Interviewer: What is the target, and where is the site?

Designer: It is a Fur family ferric uptake transcriptional regulator from Phycicoccus. The site is mostly loops, mixing hydrophobic and charged side chains. All structures and mutation effects here come from prediction, not measurement.

Interviewer: The target sequence is MNPAVGYLTHLADQEGVTPIHNHEPSFWLRARLVDLHSRWNTGRMLTCRHVLTQPGGVFITALWLPEVMVCTSCAVDALRLPAAADLTCDRCSAPDPKTRAVAVDEQGVIVTFGLCPDCYRREMPA

The starting nanobody, numbered sequentially along its chain, is DVQLVESGGGLVQPGGSLRLSCAASGRTSSIFVTGWFRQAPGKAREFVVAIFDSGVALDAVSLEGRFTISRDNAKNTVYLQINSLRPEDTAVYYCASVESSRGMRLGSPSYWDYWGQGTLVTVSS

Folding the sequences together gives this model.
């Protein structure tokens, strides 16, 4: 059983975070996921202590803070977003208050990021 | 503006312990994250630990839990406890802070808004 998939459902239902089913990621997203795997495999991560004590837990990283991996409880604070007026798209770096949160499951880790409307359209599957 | 002043550095023996302090003044309520970096001679500045305003602490996996960060909100002071000191821990230790911003990369010194002047830790017999 993959508890990260269950947590994606929670994020969609309770937090308004849109899951992206990652069966054919764009070139941009693929590059970000490759970088994440490199960091993870070489230990170049910053973690809360709960990552070490909860081996079956759900862990989260964000593309606006890609060095950081935390448990779901710590994510509330460590991955806290600014007010909507201050949001920036993680794909194009443009300030856009209509930036919306999305997430993918990458091998049991939730990867979340914000996309402006144009980049959202580019990243969503058909 | 935020001002950060480190203290507590010095000469210690291998296997010893040291506690560094970072006292913050000025607009301290705007601090989102406070952290410690270190820079050994001839090396790049390296992230050590950080603590968010909520109390959530982050550790670098490579440092094997020997470094512990804590905060005393009444004194506006963040502490770095370094245990089981090794000669390779010899470095200038810097306190840094960041106000809330999207796109922050904690491991990159360029994303930190305010820096102290550093405190030297030397580990030798």

What do the nanobody mutations F to H at position 32 and R to K at position 102 do?

Designer: Predicted affinity is about unchanged, so the start remains our baseline, the design to beat. H32 still rests against target R80. K102 trades contacts with target W64, P82, T88 and D90 for D86, at no evident cost.

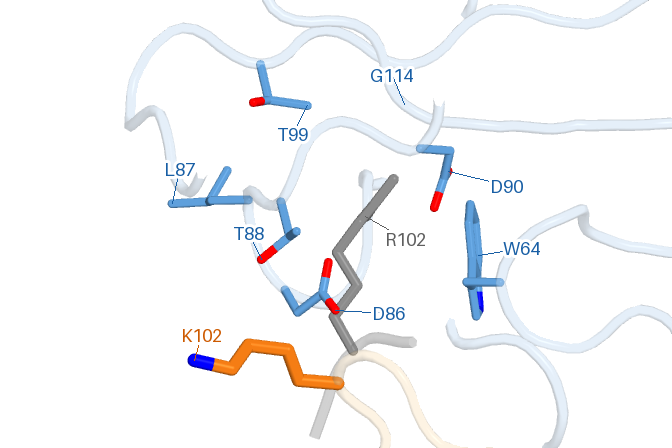
R to K at position 102 (old side chain gray, new orange), with target W64, D86 and D90 (blue). In every panel, a dashed line is a polar contact in that particular model; the text counts only contacts that most of the models share.

Interviewer: L to S at position 58, M to Y at 104, and R to W at 105?

Designer: Predicted binding is much weaker, and no reliable pose emerges. Serine may be too small and polar to replace L58 against target T47, C48 and V68, but no mutation is isolated.

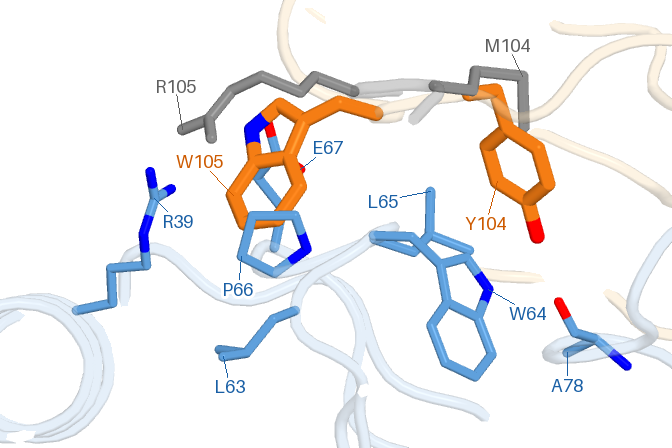
Mutations to Y104 and W105, overlaid on the baseline pose, with target R39, W64 and P66.

Interviewer: A to N at position 57, L to T at 58, and G to N at 107?

Designer: Predicted affinity falls steeply, leaving the placement uncertain. A57 and G107 only graze the target, so suspicion again falls on losing L58.

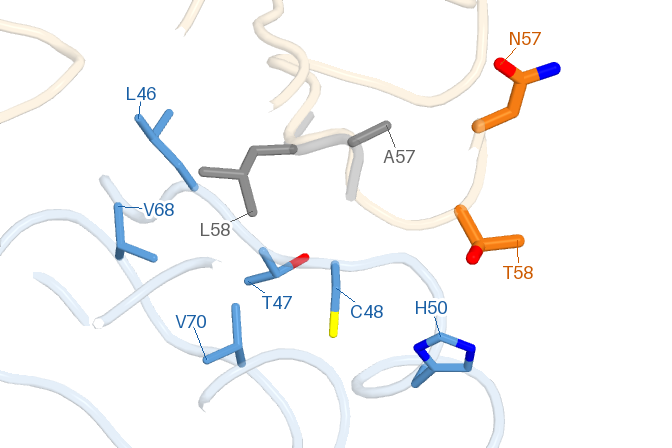
Mutations to N57 and T58, overlaid on the baseline pose, with target T47, C48 and V68.

Interviewer: M to L at position 104, R to L at 105, and G to L at 107?

Designer: Predicted affinity rises sharply, making this variant the baseline. Where methionine made little contact, L104 packs against target L65 and forms a backbone hydrogen bond with W64. L105 lies against target P66 and E67, removing a positive charge near R39. L107 reaches target R44, L46 and E67, with a backbone hydrogen bond to E67. Better packing and less repulsion probably act together.

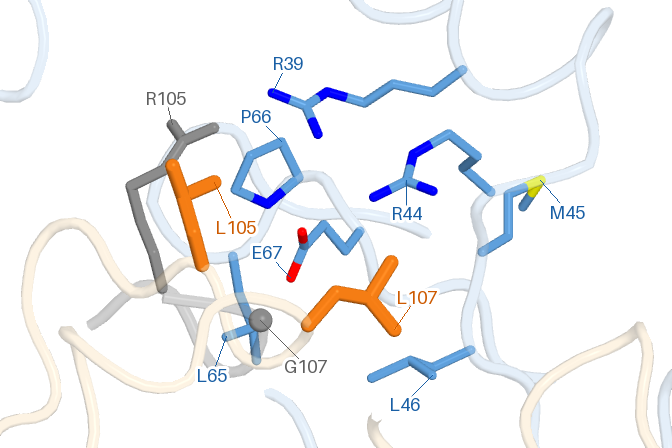
Mutations to L105 and L107, with target R39, L46 and E67.

Interviewer: L to W at position 58, G to R at 103, and L to Y at 106?

Designer: This variant is predicted to bind far more weakly, without a dependable pose. L58 and L106 both touch target L46, and G103 bonds to target W64's backbone; these larger replacements may not fit.

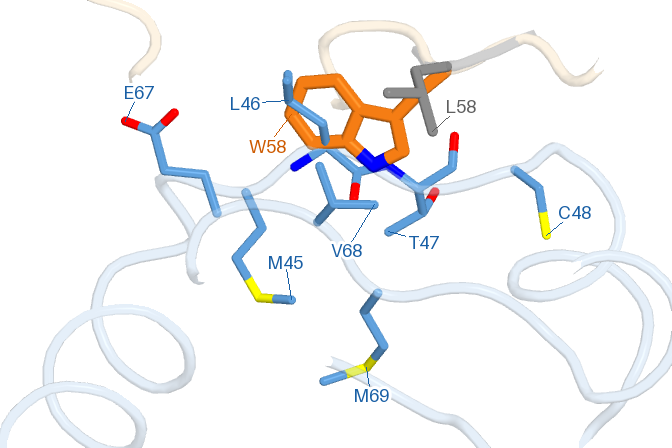
L to W at position 58, overlaid on the baseline pose, with target L46, T47 and V68.

Interviewer: F to Y at position 32, R to Y at 102, and L to I at 106?

Designer: It underperforms badly in silico. I106 keeps leucine's contacts and Y102 gains some, but Y32 barely reaches target R80, where phenylalanine packed. Binder V61 also loses target M45, suggesting a wider shift.

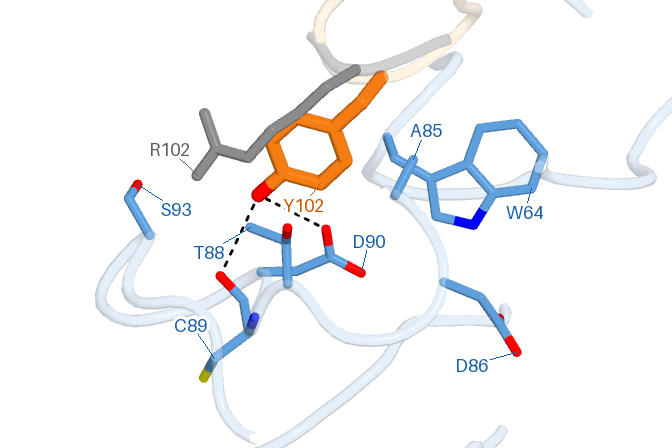
R to Y at position 102, with target W64, T88 and D90.

Interviewer: F to V at position 32, D to N at 59, and L to Y at 107?

Designer: These are expected to reduce affinity greatly. V32 loses target R80, neutral N59 loses the salt bridge to target R49, and Y107 loses target R44 and the hydrogen bond to E67. Any could contribute.

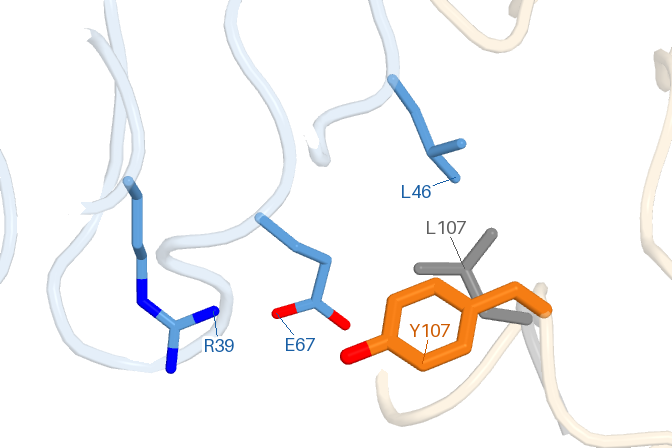
L to Y at position 107, with the old binder overlaid on the new pose, and target L46 and E67.

Interviewer: S to R at position 54, L to R at 105, and L to D at 107?

Designer: Predicted affinity falls a long way. The three sit near like charges: target R80, R39 and E67, respectively. Repulsion plausibly outweighs D107's new salt bridge to R39.

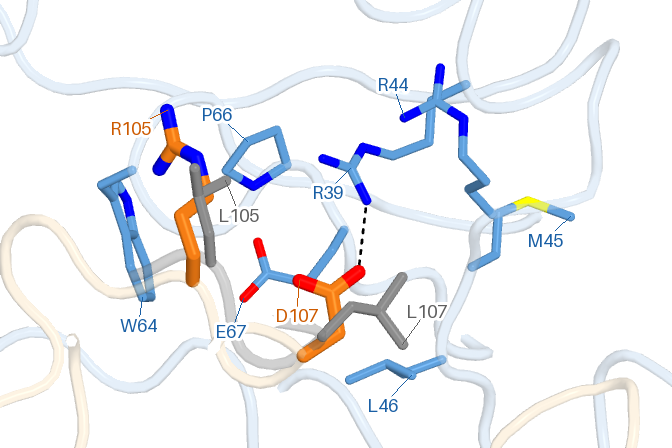
Mutations to R105 and D107, with target R39 and E67.

Interviewer: R to G at position 102 and L to I at 107?

Designer: Predicted binding is far weaker. Glycine gives up target T88, and neighbouring G103 loses its bond to target W64. I107 loses target R44 and the E67 hydrogen bond, so side-chain shape may matter too.

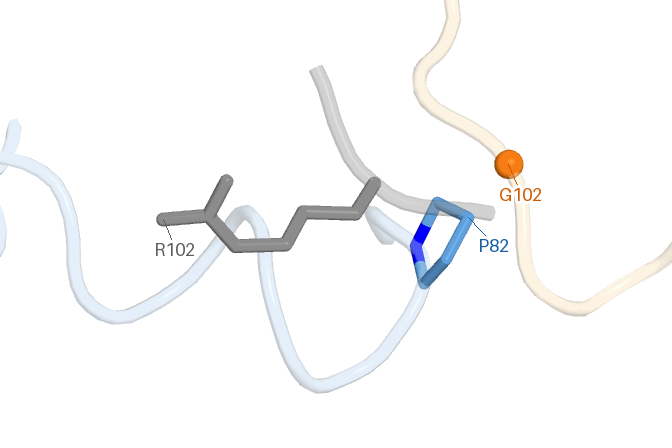
R to G at position 102, with the old binder overlaid on the new pose, and target P82.

Interviewer: L to Q at position 58 and L to T at 106?

Designer: Modelled affinity falls heavily, with no trustworthy pose. Both leucines cover target L46, a hydrophobic neighbour that probably suits polar replacements poorly.

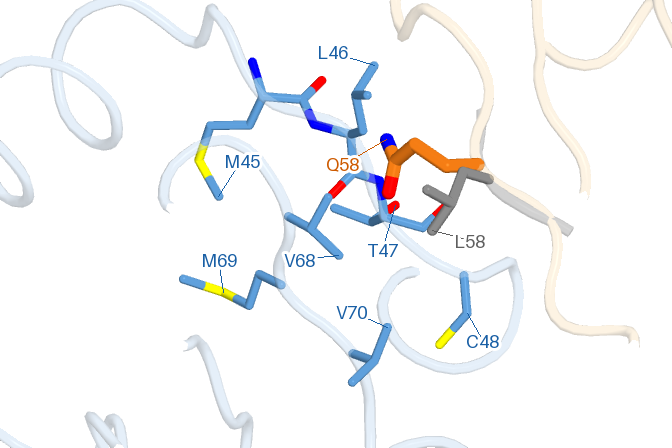
L to Q at position 58, overlaid on the baseline pose, with target L46 and V68.

Interviewer: F to D at position 32, V to T at 56, and L to N at 58?

Designer: The variant greatly underperforms in silico and cannot be placed reliably. Three hydrophobic contacts turn polar, including V56 against target C74 and A78, which likely costs packing.

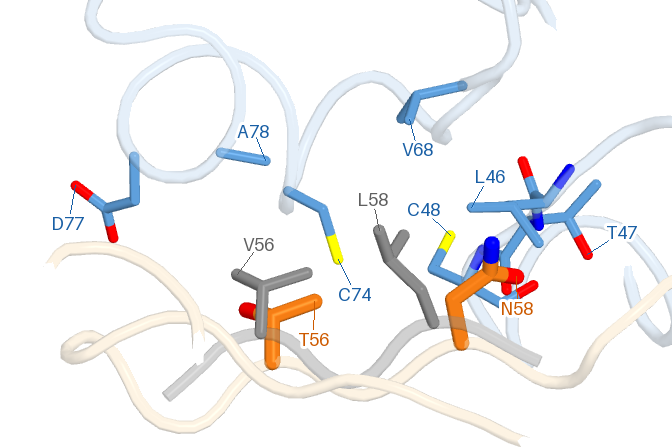
Mutations to T56 and N58, overlaid on the baseline pose, with target L46, C74 and A78.

Interviewer: F to L at position 52, D to N at 59, and L to P at 107?

Designer: Much weaker binding is predicted. L52 loses target L65, and N59 again forfeits the R49 salt bridge. P107, lacking a backbone NH, loses the bond to target E67 and retains only L46.

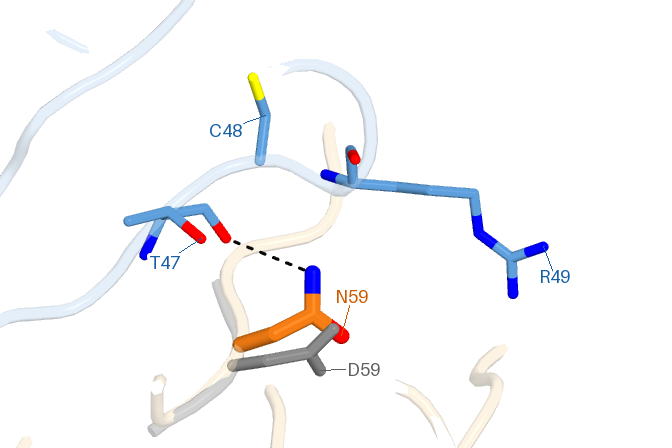
D to N at position 59, with target T47 and R49.

Interviewer: L to F at positions 104 and 106?

Designer: Predicted affinity falls. F106 adds target V68, but binder positions 103 and 104 both lose backbone bonds to target W64. The rings may displace the loop.

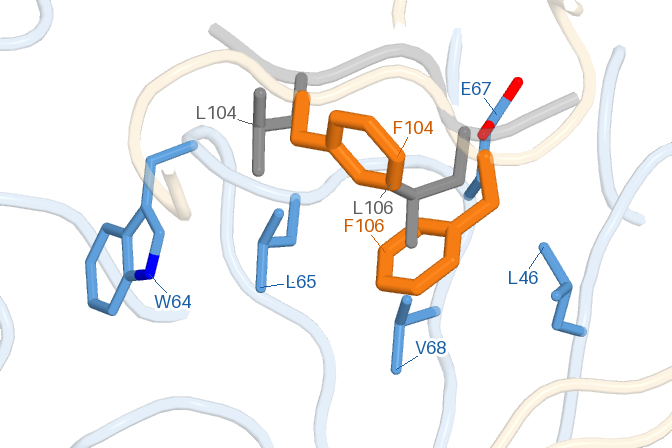
Mutations to F104 and F106, with target W64, L65 and V68.

Interviewer: D to G at position 53, S to Y at 101, and R to S at 102?

Designer: It is predicted to bind much more weakly. The salt bridge from D53 to target R80 disappears, S102 loses target T88, and Y101 finds no lasting contact in return.

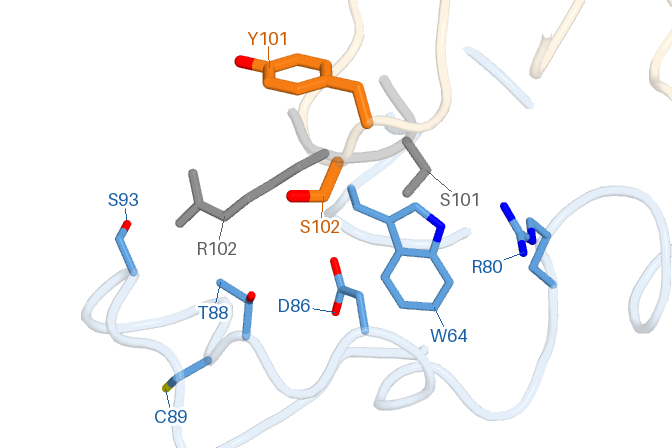
Mutations to Y101 and S102, with target W64, R80 and T88.

Interviewer: S to P at position 100 and G to L at 103?

Designer: Predicted binding is stronger, and both join the baseline. P100 meets target P82, where serine had no steady partner. L103 exchanges glycine's backbone bond for packing against target W64 and P66, while binder F32 gains target L81. Extra hydrophobic contact is the likely benefit.

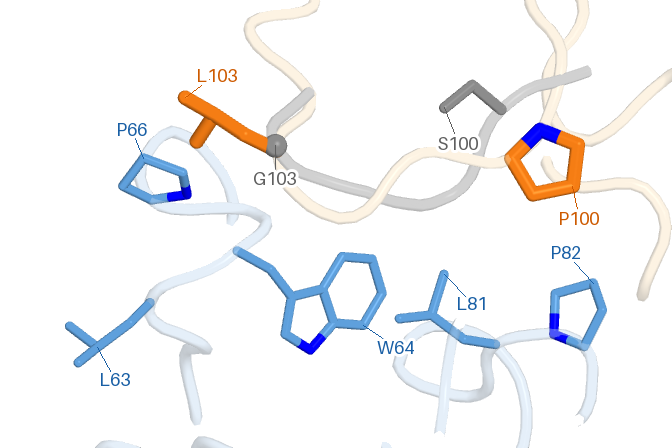
Mutations to P100 and L103, with target W64, P66 and P82.

Interviewer: A to P at position 57, S to R at 101, and S to E at 108?

Designer: This variant outperforms the baseline in silico and replaces it. Like alanine, P57 only brushes target T47 and C48; the other two positions have no consistent target contact before or after. The contacts do not explain the gain.

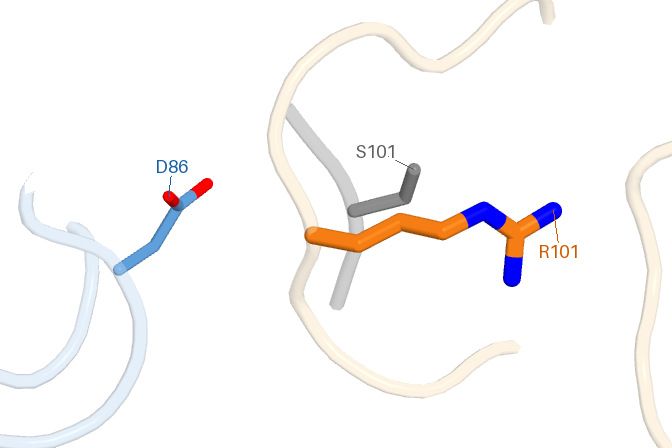
S to R at position 101, with target D86.

Interviewer: F to W at position 32, F to N at 52, and L to I at 104?

Designer: They are expected to reduce affinity. W32 gains target L65 and P82 but loses W64. N52 trades target L65 and A78 for a hydrogen bond to D77, and I104 also loses L65. The lost packing may outweigh the gains.

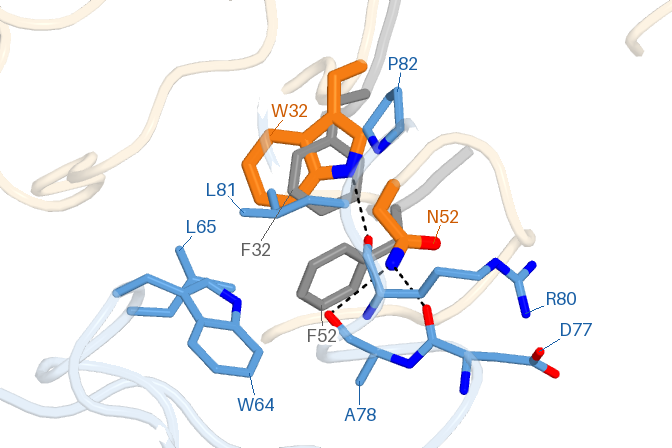
Mutations to W32 and N52, with target L65, D77 and P82.

Interviewer: Which design is best overall?

Designer: The one carrying P57, P100, R101, L103, L104, L105, L107 and E108. It is predicted to bind far more tightly than the start, with a confidently modelled interface.

Its sequence is DVQLVESGGGLVQPGGSLRLSCAASGRTSSIFVTGWFRQAPGKAREFVVAIFDSGVPLDAVSLEGRFTISRDNAKNTVYLQINSLRPEDTAVYYCASVEPRRLLLLLEPSYWDYWGQGTLVTVSS

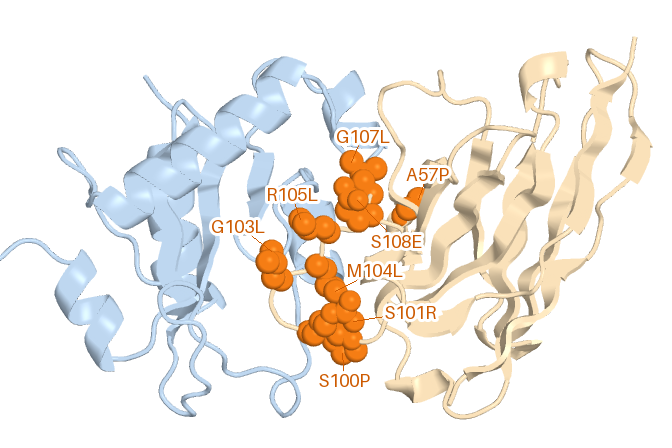
The final complex, with the target pale blue, the binder pale orange and mutated side chains as orange spheres.

Interviewer: What does this target want from a binder?

Designer: The predictions favor leucines at CDR3 positions 103 to 107, covering target L46 and W64 through E67, with backbone hydrogen bonds to W64 and E67. Beside them, P100 meets target P82 and R102 pairs with target D90, although lysine was tolerated in an early variant.

In CDR2 they favor hydrophobic F52 and V56 around target A78, leucine at 58 against target L46 and V68, and an acidic residue at 59 facing target R49. Aromatic F32 adds packing on target W64 and L81.

They disfavor like charges near target R39, E67 and R80, and replacing the leucines with polar or aromatic residues. Every variant replacing L58 loses its reliable pose. Because the mutations come in groups, each single-position preference remains an inference.